# Antibody Fv design against a bacterial thioredoxin-like fold domain-containing protein

The target is a bacterial thioredoxin-like fold domain-containing protein: MIEVKVLGVGCANCKTTQDLIEKVCDDNDIAINLEKIEDQVKIMEYGIMSTPGVIVDGKIAHAGGIPENNHIIVV

Starting Fv, numbered sequentially along each chain: VH: EVQLLESGGGVVQPGGSLRLSCAASGFTVGNYDMNWVRQAPGRGLEWVSAIYNNGGTTYYADSVKGRFTISRDNSKNTLYLQMNSLRAEDTAVYYCAKDVLILSKQGYKFTIYYWGQGTLVTVSS VL: DIVMTQSPLSLPVTPGEPASISCRSSQSLVDSNGITFLDWYLQKPGQSPQLLIYLASYRDSGVPDRFSGSGSGTDFTLKISRVEAEDVGVYYCMQNLQIPYTFGQGTRLEIK

The two are predicted to dock like this:
């Protein structure tokens, strides 16, 4: 089970990012455990520079704006 | 749009120093794994160095360890390669490169995906 | 270090004919989850390298389906079913299972 965290404080881009990741993973039968992190203190602990952030098993996969196809590849 | 633009290449004598810069746009450099890869004229690709997004841990090929330092400045959105004690064999085009995440049913990996245009470093007497 | 060995190093091909490039690693590129850490890059004349194939067998977006990758463990193959003029360049396999990341020597594909 891949652990995915979507970081952001109540923003439309953050919701869009979460929905995109869930849909793409569902469409490709990729099992993920997705957690939404909206607590600003917790977000700062991950060290990202901008939101929405996407964390995969503790490593930053994307930060800043909605991910485009070339920022995360799903198979 | 992700763009990477290297600069700072030039001609230098053996034992000299150069600092390469890679100006990034379309993403924040501190949030991603970043790499330097070089290619000697008429030769193949050689990975040189990486800086990881989590904690900024740095790694080097043995051929450059102790002489080259990778770093970044997030306020300028720029990756650097400080090259000291340059040798003739360091002559190459140096590429800045950014990883992307690949997710699959089995797990994930990162891979080098975006490359700059390169900057030429020539070490000659 | 993981040594990556390509063959052939020079590959002249008649347009429309198939091409095959071999890449062998000095140790398995498959991790404990079954992920294969083998990618293929193409460097066209005068350009930066570009990703063609990732995870040994998946084509990147926009890569024509005449390109295919196969193999597992230590033996990998890139095939082009019908070579076109735009395929000219140097092909590299690369492993990123462990630091240092290493490339094969490159295979120069040319039209004869």
């Amino acid at each position: 089970m891949i652990e995915v965290k979507v970081l952001g404080v109540g923003c439309a881009n953050c919701k869009t990012t979460q929905d995109l990741i869930e849909k793409v993973c569902d469409d490709n039968d990729i099992a993920i455990n997705l957690e939404k992190i909206e607590d600003q203190v917790k977000i700062m602990e991950y060290g990202i520079m901008s939101t929405p952030g996407v964390i995969v098993d503790g490593k930053i996969a994307h930060a800043g704006g909605i991910p485009e196809n070339n920022h995360i590849i799903v198979v | 749009e992700v763009q990477l633009l290297e600069s700072g290449g030039g001609v230098v004598q053996p034992g000299g120093s150069l600092r390469l810069s890679c100006a990034a746009s379309g993403f924040t450099v501190g949030n991603y794994d970043m790499n330097w890869v070089r290619q000697a004229p008429g030769r193949g690709l050689e990975w040189v160095s990486a800086i990881y997004n989590n904690g900024g841990t740095t790694y080097y090929a043995d051929s450059v360890k102790g002489r080259f330092t990778i770093s970044r400045d997030n306020s300028k959105n720029t990756l650097y390669l400080q090259m000291n004690s340059l040798r003739a064999e360091d002559t190459a085009v140096y590429y800045c490169a950014k990883d992307v995440l690949i997710l699959s049913k089995q797990g994930y990996k990162f891979t080098i995906y975006y490359w700059g245009q390169g900057t030429l470093v020539t070490v000659s007497s | 270090d993981i040594v990556m060995t390509q063959s052939p190093l020079s590959l002249p091909v008649t347009p429309g004919e198939p091409a095959s490039i071999s890449c062998r690693s000095s140790q398995s590129l498959v991790d404990s989850n079954g992920i294969t850490f083998l990618d293929w890059y193409l460097q066209k004349p005068g350009q930066s390298p570009q990703l063609l194939i990732y995870l040994a067998s998946y084509r990147d977006s926009g890569v024509p389906d005449r390109f295919s990758g196969s193999g597992s463990g230590t033996d990998f193959t890139l095939k082009i079913s019908r070579v076109e003029a735009e395929d000219v360049g140097v092909y590299y396999c690369m492993q990123n299972l462990q630091i240092p990341y290493t490339f094969g020597q490159g295979t120069r594909l040319e039209i004869k």

All structures and binding effects described here are computed predictions, not measurements.

## Round 1: heavy Y32L and Y114F

Heavy Y32 in CDR-H1 becomes leucine, and heavy Y114 in CDR-H3 becomes phenylalanine. Their original contacts are unknown because the starting Fv cannot be placed reliably on the target. In terms of predicted binding, the pair makes the binder superior to the starting design and is kept.

Heavy L32 rests against target I60 and A61, and heavy F114 against target N70 and H71. Less polar side chains may suit these patches, though the two effects cannot be separated.

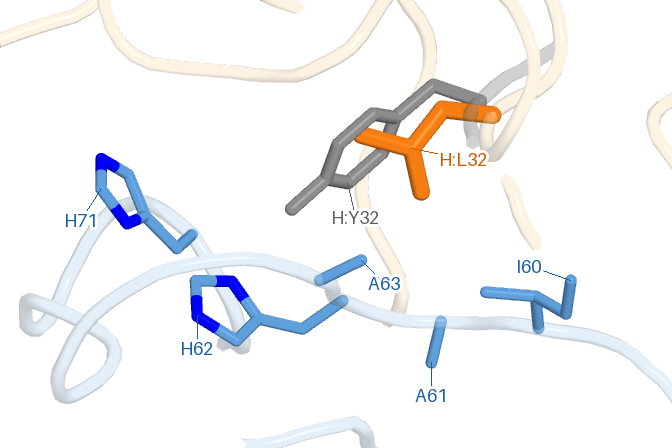
Heavy Y32L, with the old side chain in gray, the new one in orange, and target residues including I60, A61 and H71 in blue. Dashes in these pictures mark polar contacts in a single prediction; only those that persist from model to model count as bonds in the text.

## Round 2: heavy T28P and S104T

Heavy T28 in CDR-H1 lies against target M49, while heavy S104 in CDR-H3 grazes target I2, I30 and V75. In terms of modelled binding, the pair is a large improvement over the best design so far and carries forward.

Heavy P28 covers target M49, S50 and A63, heavy T104 settles against target V75, and heavy N31 gains target I48. Proline may stiffen its loop, and threonine's extra methyl may improve packing.

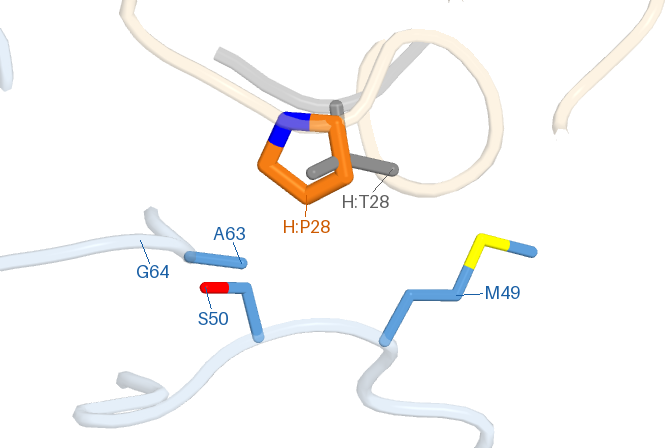
Heavy T28P beside target M49, S50, A63 and G64.

## Round 3: heavy Y113Q and light Y58L

Heavy Y113 in CDR-H3 contacts target N70 and I73, and light Y58 in CDR-L2 contacts target V75. With both substitutions, predicted binding suffers badly, so neither is kept.

Light L58 still reaches target V75, but heavy Q113 only skims the tyrosine's partners. Glutamine is probably a poor replacement for a broad aromatic face.

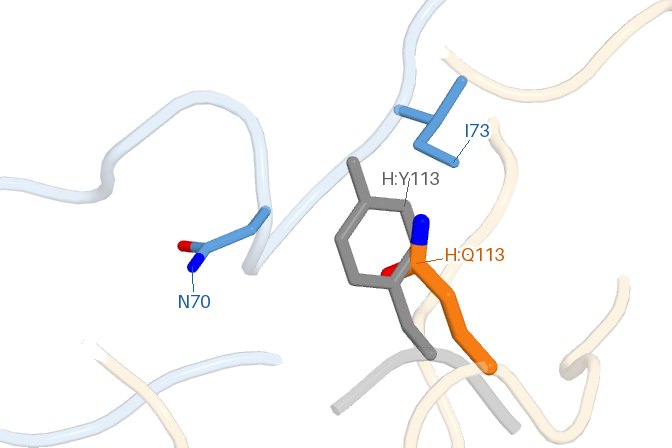
Heavy Y113Q beside target N70 and I73.

## Round 4: light Y58W and D60F

In CDR-L2, light Y58 meets target V75 and light D60 grazes target I73. These substitutions are predicted to make the binder far inferior to the best design so far and are dropped.

Light W58 retains target V75 and light F60 engages target I73, which heavy Y113 loses. The added bulk may displace an existing contact.

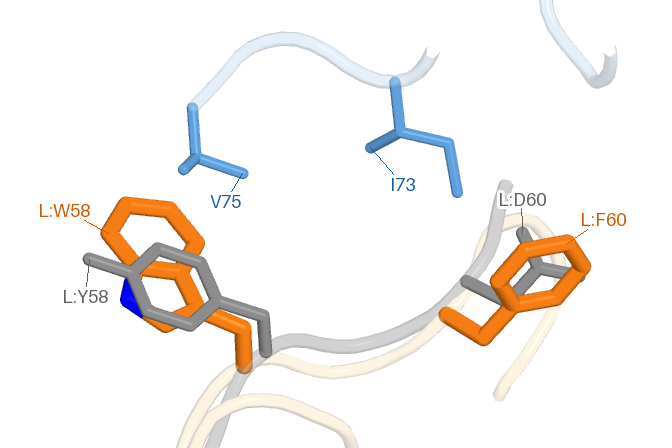
Light Y58W and D60F beside target I73 and V75.

## Round 5: heavy P28T and I102V

Heavy P28 covers target M49, S50 and A63, and heavy I102 in CDR-H3 contacts target I73. For computed binding, the pair is a large step backward and is discarded.

Heavy V102 keeps its contact. Heavy T28 touches target S50 and forms a backbone hydrogen bond with target A63, but heavy N31 loses target I48 and M49. Proline may therefore help position the rest of CDR-H1.

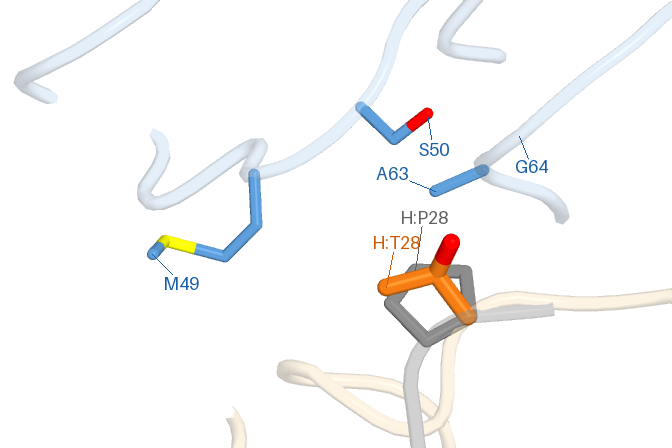
Heavy P28T beside target M49, S50, A63 and G64.

## Round 6: heavy F27R and N53W

Heavy F27 in CDR-H1 brushes target A63, and heavy N53 in CDR-H2 hydrogen-bonds to the backbone of target I60. Modelled binding suffers severely, and the pair is dropped.

Heavy R27 reaches target G65. Heavy W53 spreads over target G58, K59 and I60, bonding to the G58 backbone instead. Heavy P28 and N31 both lose contacts, suggesting that the new packing unseats CDR-H1.

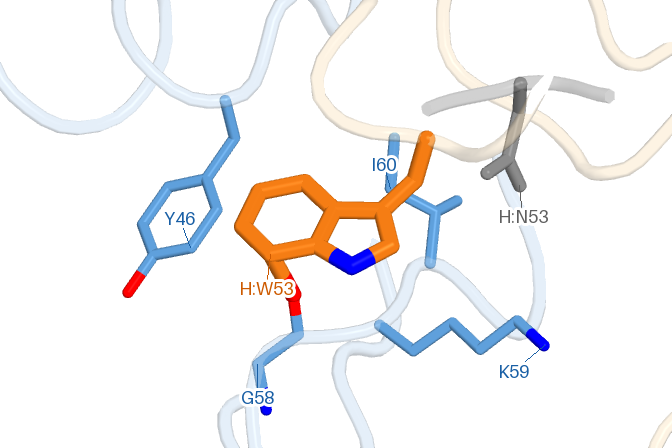
Heavy N53W beside target Y46, G58, K59 and I60.

## Round 7: heavy G30D and T104N

Heavy G30 in CDR-H1 just reaches target M49, and heavy T104 lies against target V75. The pair is expected to leave the binder far inferior to the best design so far and is not kept.

Heavy N104 retains target V75, while heavy D30 only skims target G47 and M49. Heavy N31 loses its packing and hydrogen bond with target M49, perhaps because the loop's shape relies on glycine.

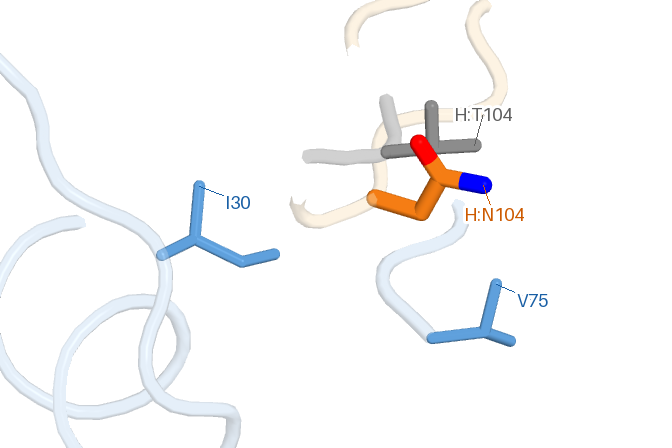
Heavy T104N beside target I30 and V75.

## Round 8: heavy F114Q and light Y54I

Heavy F114 contacts target N70 and H71, and the framework residue light Y54 spans target I73 and V75. In predicted binding, the pair is a step backward and is dropped.

Heavy Q114 trades its packing for a hydrogen bond to the target N70 backbone, and light I54 holds only target I73. Each ring seems to cover surface that its replacement cannot.

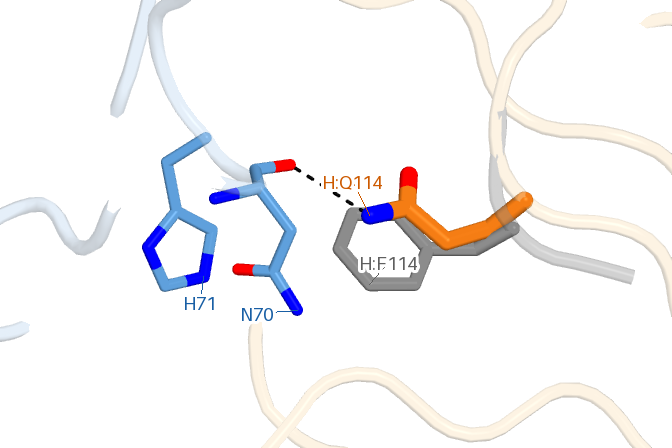
Heavy F114Q beside target N70 and H71.

## Round 9: heavy Y108W and F114Y

In CDR-H3, heavy Y108 leans on target K59, and heavy F114 on target N70 and H71. Computed binding suffers, so neither substitution stays.

Heavy W108 adds target V56 and D57, hydrogen-bonding to the latter. Heavy Y114 hydrogen-bonds to target N70 but loses target H71. The new bonds may not repay the cost of stripping water from polar groups.

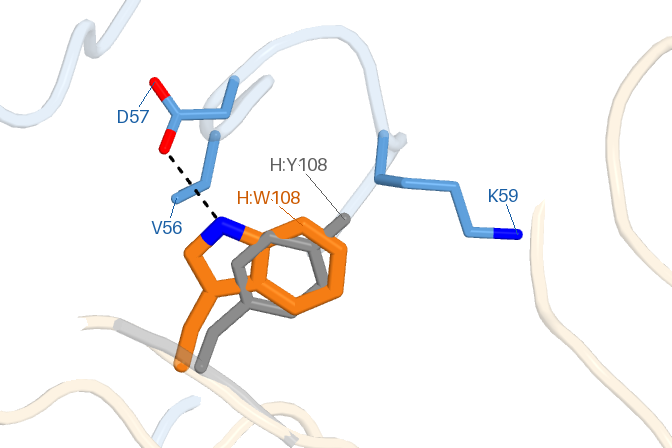
Heavy Y108W beside target V56, D57 and K59.

## Round 10: heavy N31S, T104Y and Y113H

Heavy N31 hydrogen-bonds to the backbone of target G47 and M49 and nestles among target I48, M49, I60 and A63. Heavy T104 meets target V75, and heavy Y113 meets target N70 and I73. The substitutions are predicted to make the binder far inferior and are discarded.

The Fv can no longer be placed reliably, so contacts cannot show which substitution is responsible.

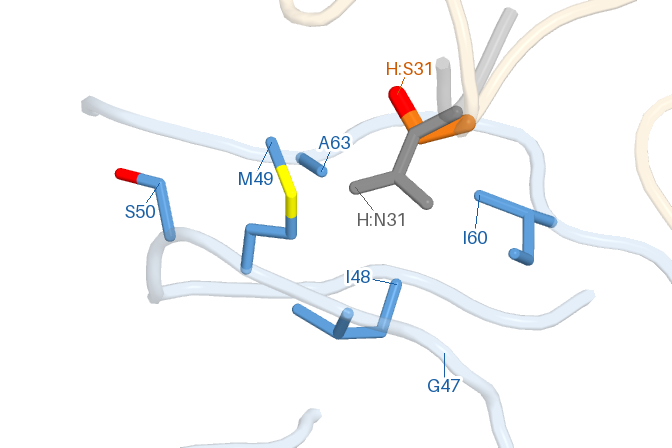
Heavy N31S with target G47, I48, M49, S50, I60 and A63.

## Round 11: heavy G26L and G30R

In CDR-H1, heavy G26 grazes target A63 and G64, and heavy G30 grazes target M49. For modelled binding, the pair is a large step backward and is dropped.

Heavy L26 finds no lasting partner. Heavy R30 lies against target M49, while heavy P28 loses target M49, S50 and A63. Replacing the glycines probably distorts the loop.

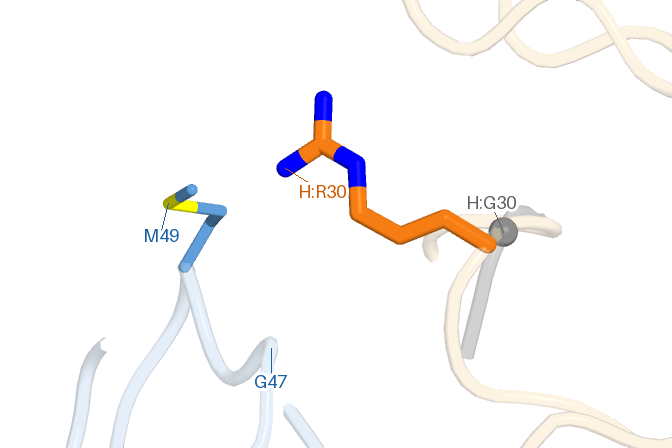
Heavy G30R beside target G47 and M49.

## Round 12: heavy N53V, L103I and F114L

Heavy N53 bonds to the target I60 backbone, and heavy F114 contacts target N70 and H71. Heavy L103 in CDR-H3 touches target I2 and pairs backbones with target I73 and V75. Predicted binding suffers greatly, and all three substitutions are dropped.

No dependable pose remains to explain this. Valine cannot form asparagine's side-chain hydrogen bond, and leucine lacks phenylalanine's ring, but any of the three could contribute.

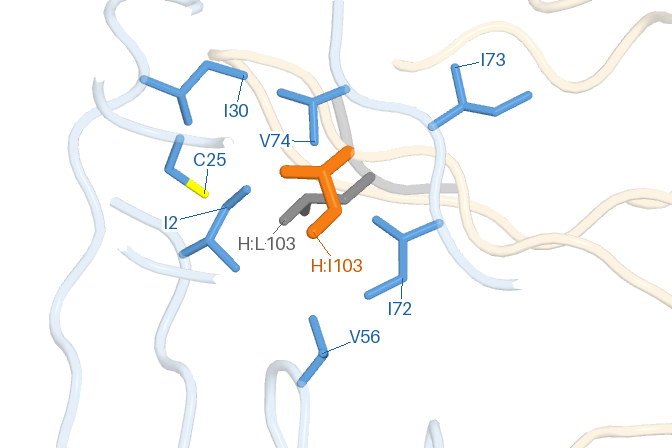
Heavy L103I with target residues including I2, I30, V56 and I73.

## Round 13: heavy L101I, T104R and F114V

Heavy L101 in CDR-H3 contacts target V56 and A61 and pairs backbones with target I73. Heavy T104 meets target V75, and heavy F114 meets target N70 and H71. The substitutions are expected to make the binder far inferior and are not kept.

Heavy I101 adds target I72 and heavy R104 retains target V75, but heavy V114 merely brushes target N70. Losing the ring is one plausible cause.

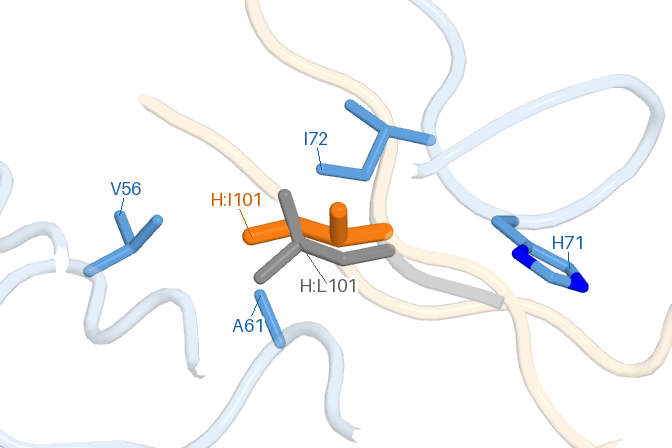
Heavy L101I beside target V56, A61, H71 and I72.

## Round 14: heavy V100A and L101F

In CDR-H3, heavy V100 contacts target H71 and I73, and heavy L101 contacts target V56 and A61. In computed binding, the pair is an improvement over the best design so far and carries forward.

Heavy A100 makes only glancing contacts. Heavy F101 keeps leucine's partners and adds a backbone hydrogen bond with target H71. A smaller neighbour may let the backbones pair more closely, though neither substitution is tested alone.

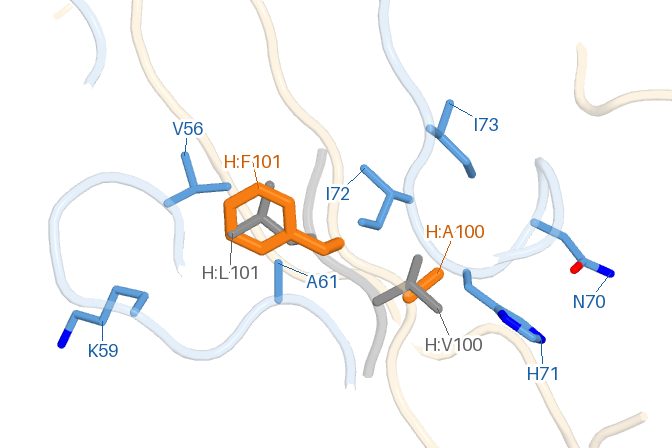
Heavy V100A and L101F with target residues including V56, A61, H71 and I73.

## Round 15: heavy P28T and L32F

Heavy P28 covers target M49, S50 and A63, while heavy L32 now only skims target I60 through A63. Modelled binding suffers badly, and the pair is dropped.

Heavy F32 engages target H62, but heavy T28 retains only target M49, and heavy N31 loses its bond to target G47. As in round 5, removing proline may loosen CDR-H1.

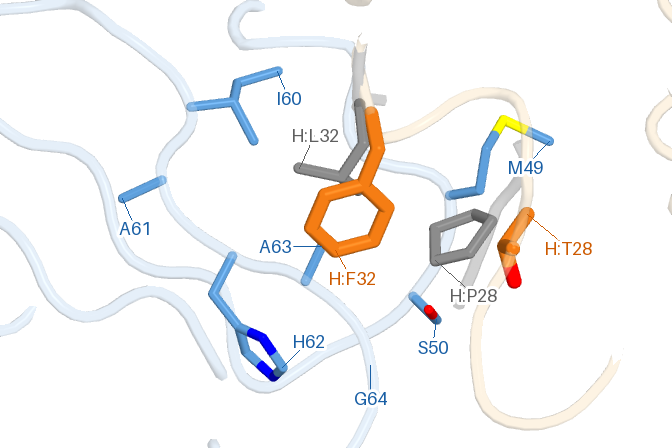
Heavy P28T and L32F with target residues including M49, S50, H62 and A63.

## Round 16: heavy I102V, heavy F110M and light Y54F

Heavy I102 contacts target I73, heavy F110 in CDR-H3 grazes target I60, and light Y54 spans target I73 and V75. The substitutions are predicted to make the binder superior to the best design so far and are kept.

Heavy V102 and light F54 retain their partners. Heavy M110 and F101 now lie against target K59, which forms a salt bridge with heavy D33, and heavy F101 also reaches target I72. Enclosing the lysine while pairing its charge may explain the gain.

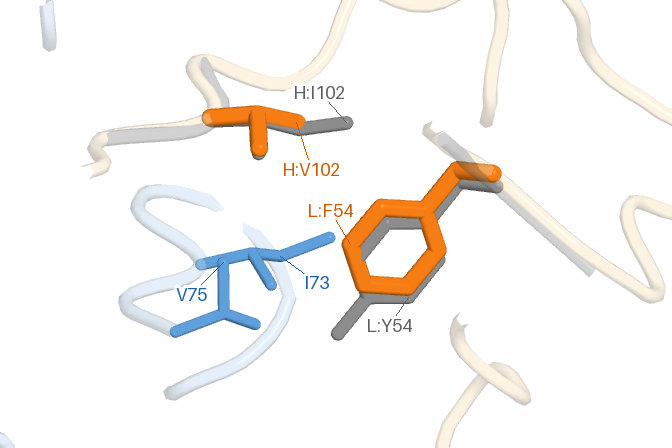
Light Y54F and heavy I102V beside target I73 and V75.

## The resulting design

The overall best design comes from round 16 and is predicted to bind far better than the start, with a confidently modelled interface. It carries heavy T28P, Y32L, V100A, L101F, I102V, S104T, F110M and Y114F, plus light Y54F.

Final sequence: VH: EVQLLESGGGVVQPGGSLRLSCAASGFPVGNLDMNWVRQAPGRGLEWVSAIYNNGGTTYYADSVKGRFTISRDNSKNTLYLQMNSLRAEDTAVYYCAKDAFVLTKQGYKMTIYFWGQGTLVTVSS VL: DIVMTQSPLSLPVTPGEPASISCRSSQSLVDSNGITFLDWYLQKPGQSPQLLIFLASYRDSGVPDRFSGSGSGTDFTLKISRVEAEDVGVYYCMQNLQIPYTFGQGTRLEIK

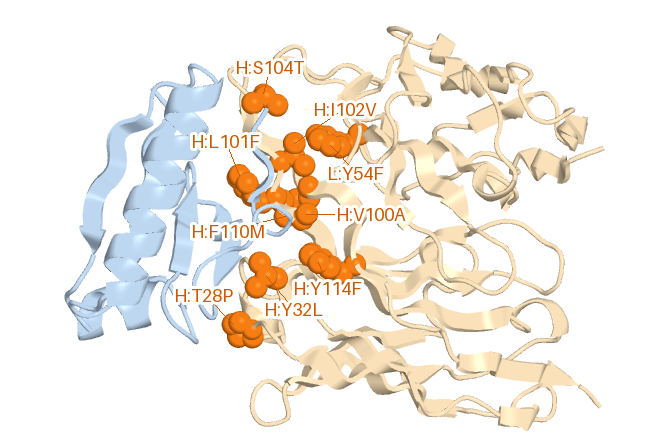
The final complex, with the target in pale blue, the binder in pale orange, and side chains that differ from the start as orange spheres.

## What this target wants from a binder

The predictions favor a CDR-H3 that pairs its backbone with target H71, I73 and V75 through heavy F101 and L103, whose hydrophobic side chains cover target I2, V56, A61 and I72. Compact residues suit heavy positions 100, 102 and 104. Aromatic rings at heavy 113 and 114 and light 54 and 58 are favored over target N70, H71, I73 and V75.

Near target G47 through S50, the predictions favor heavy P28 and the glycines at heavy 26 and 30, with heavy N31 bonding to the target backbone. Heavy N53 does likewise at target I60. Target K59 is best served by nonpolar packing from heavy F101, Y108 and M110, plus the negative charge of heavy D33.

The predictions disfavor removing the CDR-H1 proline or glycines, replacing those asparagines, trading ring packing for polar contacts, and introducing tryptophan at heavy 53, heavy 108 or light 58. Every round combines substitutions, so these single-position preferences remain inferences.